# Designing a minibinder against a PIN domain-containing protein

The target, a PIN domain-containing protein from Bacillota, presents a chemically mixed site. Isoleucine, leucine and aromatic side chains form a nonpolar patch across its helices, bordered by arginines, glutamines and acidic residues. A binder has to cover the patch while leaving those polar neighbours either solvated or suitably paired.

Target sequence: MRILIDTNVIMDIIQRREPFFADSYQAFRKAIENDVECLISASAATDIFYILRKAFQSAQKAKDRIEQLSQLVTFADVQSVDIHTALMRSMPDFEDAVVDAVAERNGASYILTRNIKDFAGSSVPAITPTEFLKK

Starting 64-residue minibinder: MLERDELAHARRVAARAANNGDDERTARLFELFGDDLIASFKDPERRREFQRLLAAFRRIARRR

Predicted structure:
Amino acid sequence: MRILIDTNVIMDIIQRREPFFADSYQAFRKAIENDVECLISASAATDIFYILRKAFQSAQKAKDRIEQLSQLVTFADVQSVDIHTALMRSMPDFEDAVVDAVAERNGASYILTRNIKDFAGSSVPAITPTEFLKK
Amino acid sequence: MLERDELAHARRVAARAANNGDDERTARLFELFGDDLIASFKDPERRREFQRLLAAFRRIARRR
């Protein structure tokens, strides 16, 4: 099984965002330990870096954390075709439409996200950490 | 409660790693998020135990 993980699930853990921290961590742990193939859109890597650099006040610490993440997830390529696909989606947010396009092209079964409504109209079904923990 | 679950999980993983050493993915997960988990623990005794397990697990992983 393959899932694409929305950036906010990762940030819930690193920034200890309550009340989401526990479920986001446990869902990610379940996926990793059950050999679920975990993807993050490669376009999210610079967003994650920016947030981490600000939080850690260190570019090197931010890069180290991204390196550690890359040992557990695949940063899925974003291609120009994903942009074209995203432009054709009727989704609330263009960035989420790009995430959906990447997930679809990579054959992901789910997009793991806290915000199901942000993926209304997506091709790949969205699932919350709480729902994923029930599987 | 997360800290009880993670402490029990860490104990099981440490026992497996000591016996066969085949928990590299879990080691990488603890490298990635161990400090965030420690910071989330409210019970100081559970926090100290988790810290000791994590340190012991890292020492076992390094010997390989």
């Amino acid at each position: 099984m393959r899932i694409l993980i929305d950036t906010n699930v990762i940030m819930d853990i690193i920034q200890r965002r309550e009340p989401f921290f526990a479920d986001s961590y446990q869902a990610f742990r379940k996926a990793i330990e059950n050999d679920v193939e975990c993807l993050i859109s490669a376009s999210a890597a610079t967003d994650i870096f920016y947030i981490l650099r600000k939080a850690f006040q260190s570019a090197q610490k931010a890069k180290d954390r991204i390196e550690q993440l890359s040992q557990l997830v695949t940063f899925a390529d974003v291609q120009s075709v994903d942009i074209h696909t995203a432009l054709m989606r009727s989704m609330p947010d263009f960035e989420d439409a790009v995430v959906d396009a990447v997930a679809e092209r990579n054959g992901a079964s789910y997009i793991l996200t806290r915000n199901i409504k942000d993926f209304a109209g997506s091709s790949v079904p969205a699932i919350t950490p709480t729902e994923f923990l029930k599987k | 409660m997360l800290e009880r679950d993670e402490l029990a999980h860490a104990r099981r993983v440490a026992a497996r790693a000591a016996n066969n050493g085949d928990d590299e993915r879990t080691a990488r997960l603890f490298e990635l998020f161990g400090d965030d988990l420690i910071a989330s623990f409210k019970d100081p005794e559970r926090r100290r135990e988790f810290q000791r397990l994590l340190a012991a697990f890292r020492r076992i992983a390094r010997r390989r």

All structures and binding outcomes here are computed predictions, untested by experiment. The starting binder lays helix 2 across the patch, with helix 1 alongside. Mutations always refer to the binder, and each variant is built on and compared with the working design, the best one so far.

1. The first variant combines E6Q, R25Y and F33Y, and predicted binding is greatly reduced. Originally, binder Glu6 and Arg25 form salt bridges with target Arg29 and Asp35 respectively, while binder Phe33 sits in the nonpolar patch. The variant cannot be placed reliably, so its contacts are unknown, and the lost charges and added hydroxyl are all suspects.

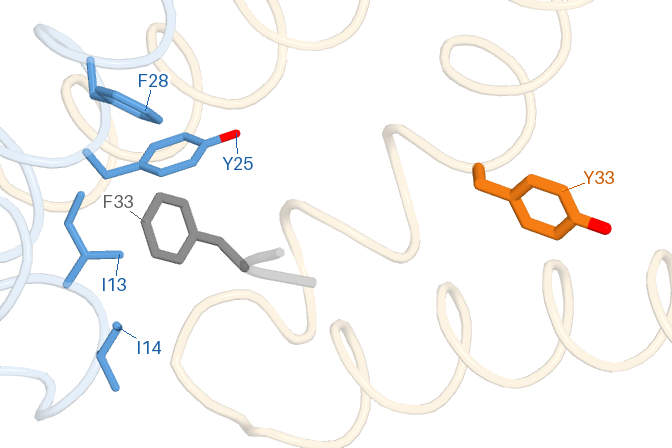
F33Y, laid onto the earlier design's pose, with the old side chain gray, the new one orange and target Ile13, Ile14, Tyr25 and Phe28 blue. Here and below, any dashes link polar atoms that lie close in one sampled model; only those that persist from model to model count as bonds in the text.

2. R28H, in helix 2, leaves predicted binding essentially unchanged. Histidine keeps arginine's contact with target Leu72 and rests against Gln71 instead of hydrogen bonding to it. That bond seems dispensable, though the working design retains arginine.

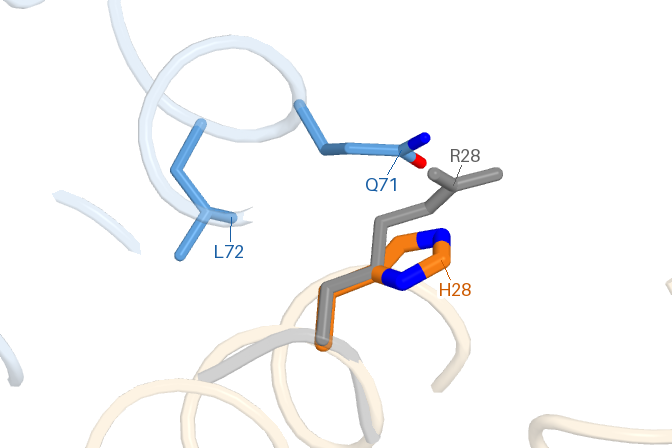
R28H beside target Gln71 and Leu72.

3. With L2K, R28L and L37F, the design is inferior by the score. Beforehand, binder Leu2 touches target Phe21, Ala22 and Gln26, binder Arg28 meets target Gln71 and Leu72, and binder Leu37 leans on target Tyr25. No dependable arrangement emerges for the variant, so contacts cannot explain the loss.

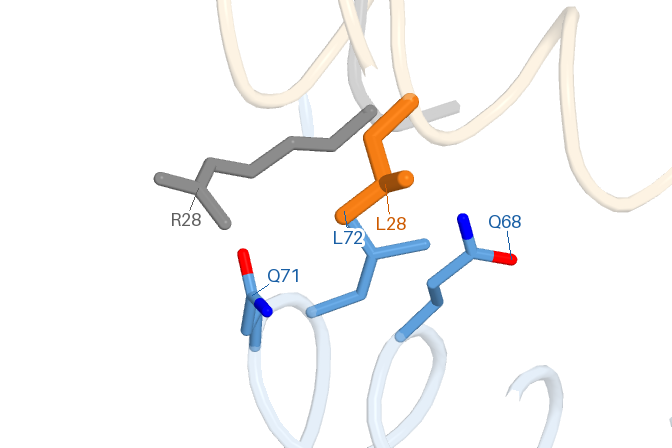
R28L near target Gln68, Gln71 and Leu72.

4. F33L alone reduces predicted binding. The phenylalanine projects from helix 2 among target Ile13, Ile14, Tyr25 and Phe28, and with leucine the binder's placement becomes uncertain. Both side chains are nonpolar, which suggests that the ring's size and flat shape matter.

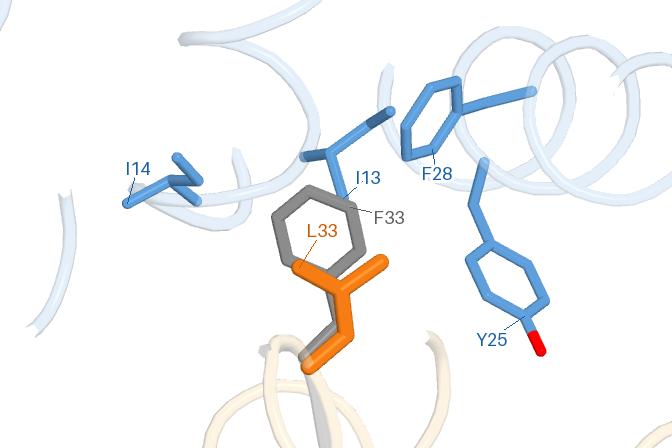
F33L among target Ile13, Ile14, Tyr25 and Phe28.

5. F33Y by itself is far inferior by the score. Again the complex is too uncertain for its contacts to be read. Tyrosine adds only a hydroxyl, which plausibly crowds the pocket or is costly to remove from water. This mutation could be enough to account for variant 1.

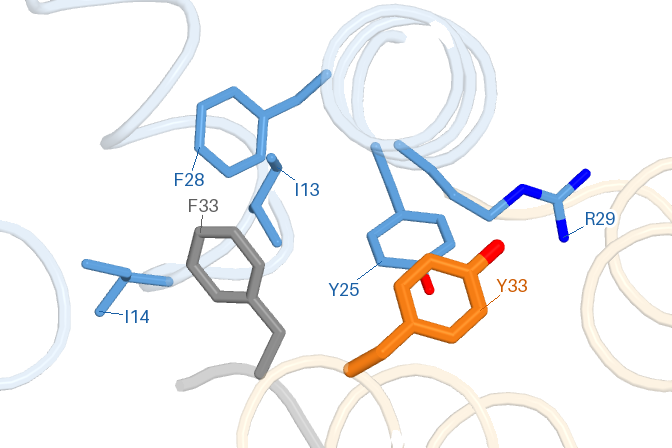
F33Y, laid onto the earlier design's pose, with target Ile13, Ile14, Tyr25, Phe28 and Arg29.

6. Together, D5E, D36S and A39R greatly improve predicted binding. Binder Asp36 originally forms salt bridges with target Arg16 and Arg65. The smaller Ser36 instead hydrogen bonds to the backbone of target Ile13 and, through its own backbone, to target Arg16, while binder Asp35 takes over the pairing with target Arg65. Binder Arg39 touches target Arg16 as alanine does, binder Glu5 has no consistent partner, and binder Leu2 loses its contacts. A closer fit around the serine is a plausible cause, although it is not tested alone. All three mutations enter the working design.

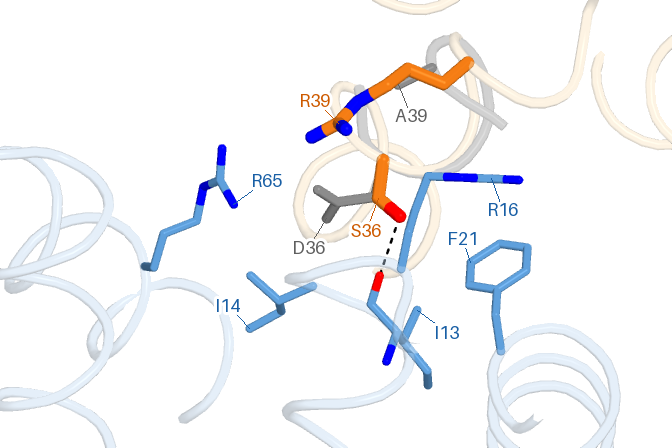
D36S and A39R with target Ile13, Ile14, Arg16, Phe21 and Arg65.

7. F30M, D35E and L37A, all in helix 2, sharply reduce predicted binding. Binder Glu35 preserves the salt bridge to target Arg65, and binder Met30 remains marginal, but alanine cannot cover target Tyr25 as Leu37 does. Helix 1 also changes partners, losing its links to target Arg29 and Glu33 through a salt bridge and a hydrogen bond. The missing leucine may underlie this rearrangement.

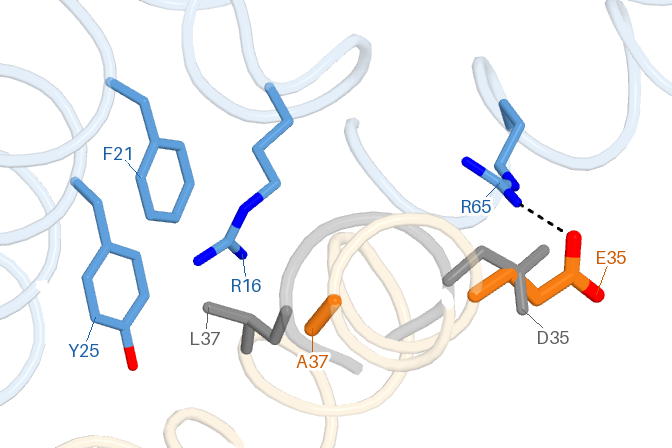
L37A and D35E with target Arg16, Phe21, Tyr25 and Arg65.

8. The variant carrying T26V, E31D and L37V is inferior by the score. Binder Val26 and Val37 still meet target Glu33 and Tyr25 respectively, and binder Asp31 gains a hydrogen bond to target Gln68. The contacts do not explain the decline, though valine and aspartate are generally poorer helix formers than leucine and glutamate.

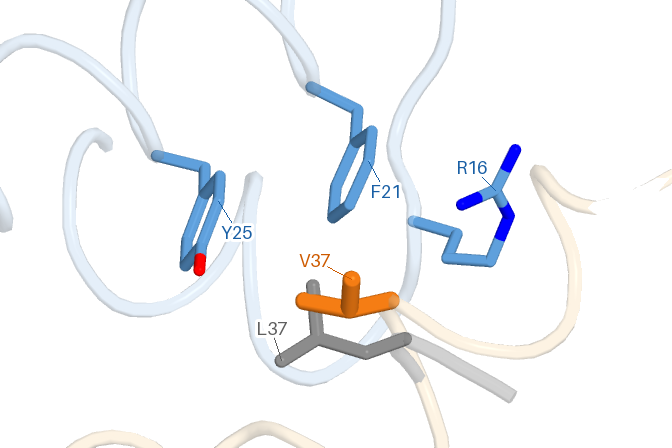
L37V near target Arg16, Phe21 and Tyr25.

9. Introducing E6V, T26L and E31V improves predicted binding. Binder Leu26 reaches target Ile32 as well as Glu33, and binder Val31 settles against target Gln68, which glutamate only grazes. Binder Val6 gives up a hydrogen bond to target Tyr25 and a salt bridge to target Arg29, while binder Glu5 and His9 gain hydrogen bonds to target Gln26 and Arg29. Added nonpolar contact may help offset the losses, but the credit belongs to the set, which is carried forward.

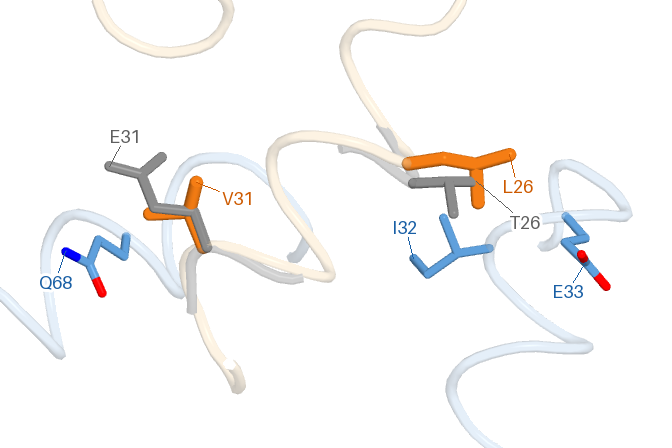
T26L and E31V with target Ile32, Glu33 and Gln68.

10. After H9Y, L32A and R39I, predicted binding is about the same. Binder Tyr9 keeps a hydrogen bond to target Glu33, and binder Ile39 touches target Arg16 without placing a positive charge beside it. Binder Ala32 reaches only target Gln68, whereas leucine also meets Arg65, Leu69 and Leu72. Relief of repulsion might balance the lost packing. None of these mutations is kept.

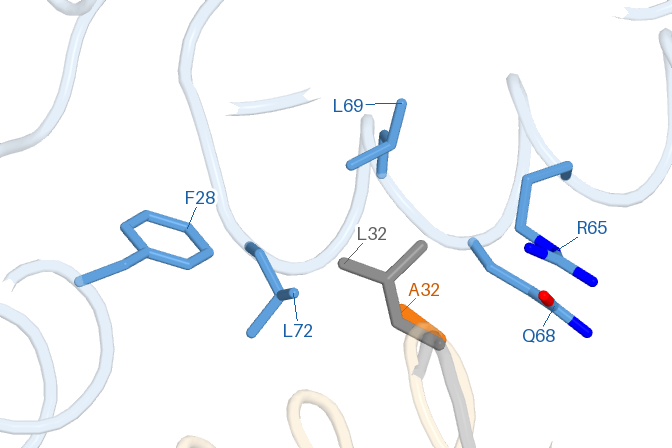
L32A with target Phe28, Arg65, Gln68, Leu69 and Leu72.

11. On its own, L32Q greatly reduces predicted binding. Glutamine retains most of leucine's neighbours but loses target Leu69. Binder Val31 also parts from target Gln68, and binder Asp35 from target Arg65. Since alanine is tolerated here in variant 10, albeit with other changes, burying a polar amide appears more costly than removing bulk.

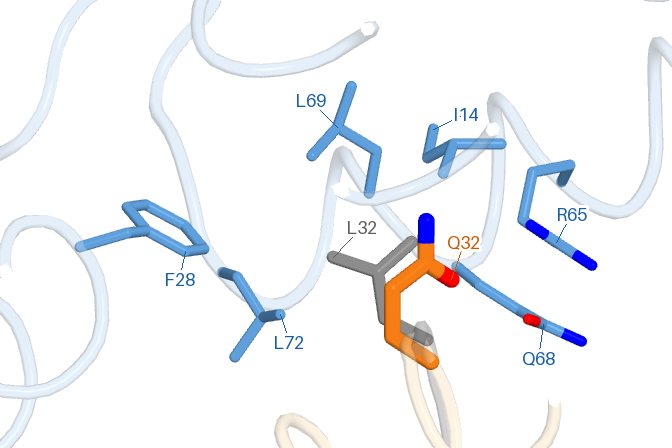
L32Q with target Ile14, Phe28, Arg65, Gln68, Leu69 and Leu72.

12. R25V, F30W and L32F yield a design far inferior by the score. Binder Val25 loses arginine's salt bridge to target Asp35 and its hydrogen bond to the backbone of target Ile32. Binder Trp30 only brushes the surface, while binder Phe32 extends to target Ile14 and Phe28. The lost polar links or crowding by the larger rings could be responsible.

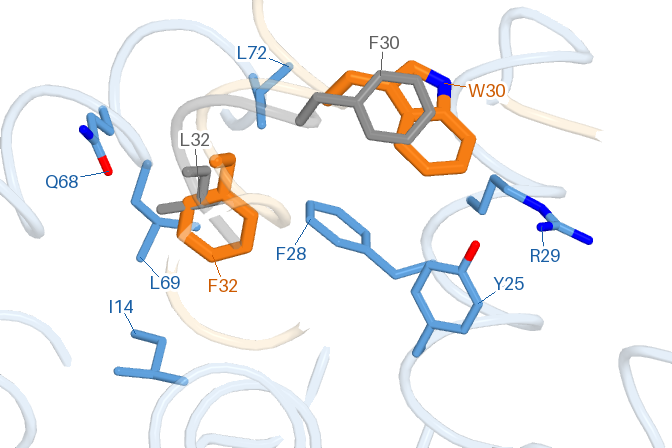
L32F and F30W with target Ile14, Tyr25, Phe28, Arg29, Gln68, Leu69 and Leu72.

13. With L2V, F33I and R39K, predicted binding is much reduced. Binder Ile33 keeps target Ile13 and Tyr25 but misses Ile14 and Phe28, and neither Val2 nor Lys39 of the binder holds a lasting contact. Binder Ser36 also loses its bond to the backbone of target Ile13. As with F33L, an aliphatic side chain seems to fill the ring's pocket poorly, though the other mutations may contribute.

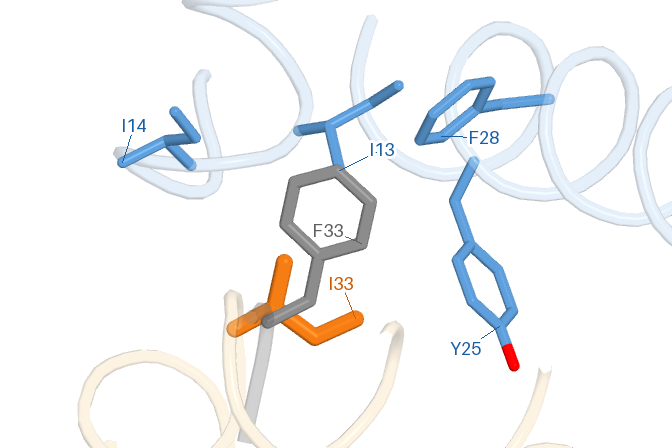
F33I among target Ile13, Ile14, Tyr25 and Phe28.

14. The charge reversal R28E is inferior by the score. Glutamate still lies against target Gln71 and Leu72 but makes no hydrogen bond to Gln71, and binder His9 loses its bond to target Arg29. Histidine forgoes the Gln71 bond without penalty in variant 2, so the negative charge may be the problem, although no contact shows a direct repulsion.

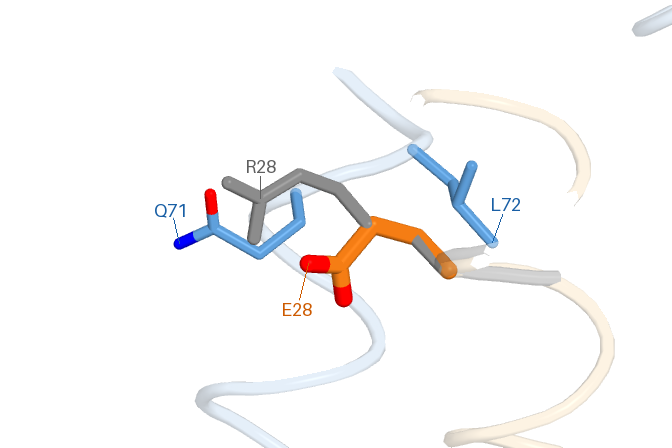
R28E beside target Gln71 and Leu72.

15. Combining E5Y, L26R and R28N reduces predicted binding. Binder Tyr5 hydrogen bonds to target Arg29 in place of Gln26, and binder Asn28 lacks the bond to target Gln71. Binder Arg26 trades contact with target Ile32 for salt bridges to target Glu33 and Asp35. Exposed ion pairs compete with water, so they may not repay the lost nonpolar packing.

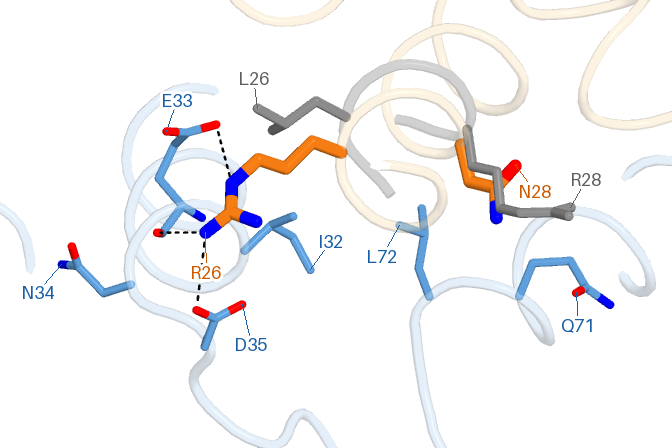
L26R and R28N with target Ile32, Glu33, Asn34, Asp35, Gln71 and Leu72.

16. V31F is about level with the working design by the score. The ring touches target Arg65 as well as Gln68, but binder Leu29 and Leu32 lose contact with target Leu72 and Gln68 respectively. The extra bulk seems merely to redistribute packing, and valine stays.

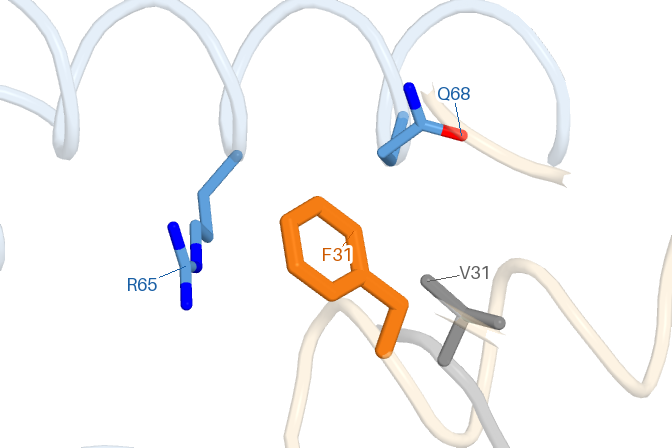
V31F beside target Arg65 and Gln68.

17. The set F33Y, L37I and R39L strongly reduces predicted binding. Binder Tyr33 hydrogen bonds to target Tyr25 and touches Phe21, but leaves target Ile14 and Phe28. Binder Ile37 meets target Arg16 instead of Tyr25, and binder Leu39 finds no regular partner. In keeping with variant 5, the hydroxyl may displace the ring from its preferred seat even when it forms a bond.

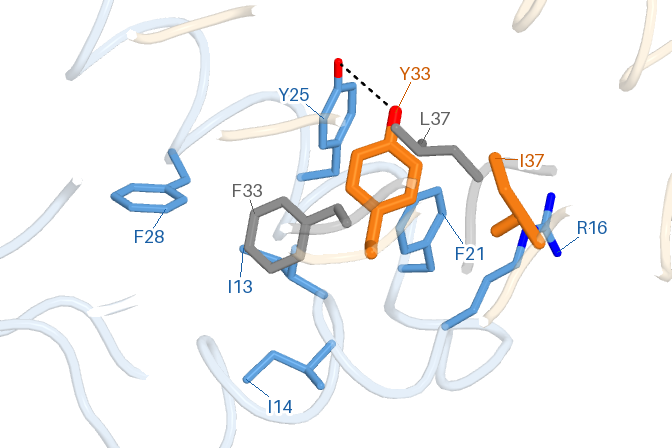
F33Y and L37I with target Ile13, Ile14, Arg16, Phe21, Tyr25 and Phe28.

18. F30Y, in helix 2, is superior by the score. Phenylalanine only skims target Tyr25, whereas tyrosine hydrogen bonds to it. Binder Val6 now rests on that same ring, and binder Arg16 pairs with target Glu33, although binder Glu5 and His9 lose their bonds to target Gln26 and Arg29. The hydroxyl probably suits this peripheral position because it reaches a partner without disturbing a buried ring. The working design takes up F30Y.

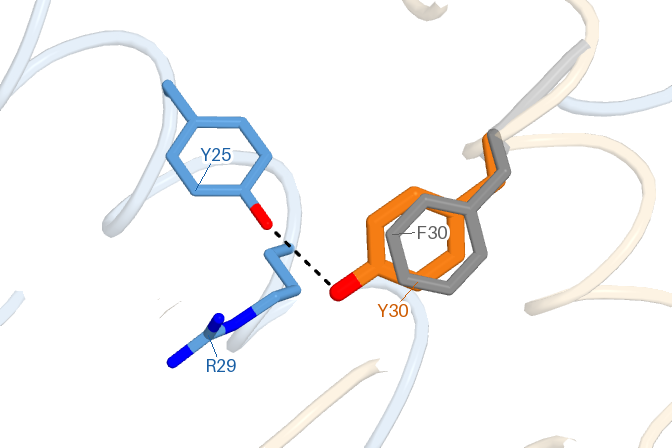
F30Y near target Tyr25 and Arg29.

19. R25N, L32F and D35P together reduce predicted binding. Binder Asn25 loses the salt bridge to target Asp35, and binder Pro35 loses the one to target Arg65. Proline may also distort helix 2. Binder Phe32 gains target Ile14 while binder Phe33 loses it, suggesting that the two rings compete for space.

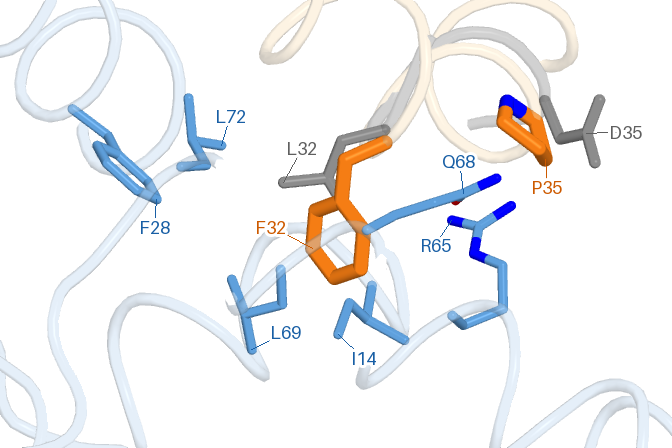
L32F and D35P with target Ile14, Phe28, Arg65, Gln68, Leu69 and Leu72.

The best design overall is variant 18, carrying D5E, E6V, T26L, F30Y, E31V, D36S and A39R. Its interface is modelled with confidence, and its predicted binding is greatly improved over the start.

Final sequence: MLEREVLAHARRVAARAANNGDDERLARLYVLFGDSLIRSFKDPERRREFQRLLAAFRRIARRR

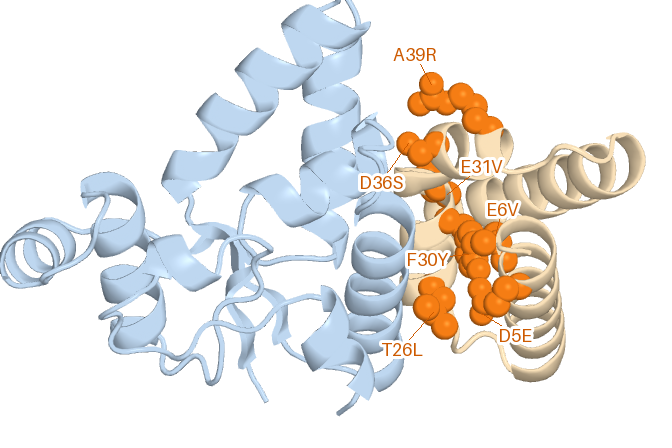
The whole final complex, with the target pale blue, the binder pale orange and side chains that differ from the start shown as orange spheres.

The predictions favor a closely fitted nonpolar face on binder helix 2. The clearest preference is for binder Phe33 against target Ile13, Ile14 and Phe28. Beside it, binder position 32 favors a nonpolar residue, with leucine meeting target Leu69 and Leu72, and binder Leu37 covers target Tyr25, although its replacements are only tested in combinations. Binder Leu29, which is never varied, completes this face against target Phe28, Arg29 and Ile32.

Around that core, the predictions favor binder Tyr30 as a hydrogen-bonding partner for target Tyr25. With less certainty, because the mutations come in groups, they favor a small polar Ser36 near the target's backbone, nonpolar side chains at binder positions 26 and 31, and salt bridges from binder Arg25 to target Asp35 and from binder Asp35 to target Arg65. On the binder, they disfavor tyrosine or an aliphatic residue at position 33, a polar amide at 32 and a negative charge at 28, and possibly also a shortened side chain at 37 or a proline within helix 2.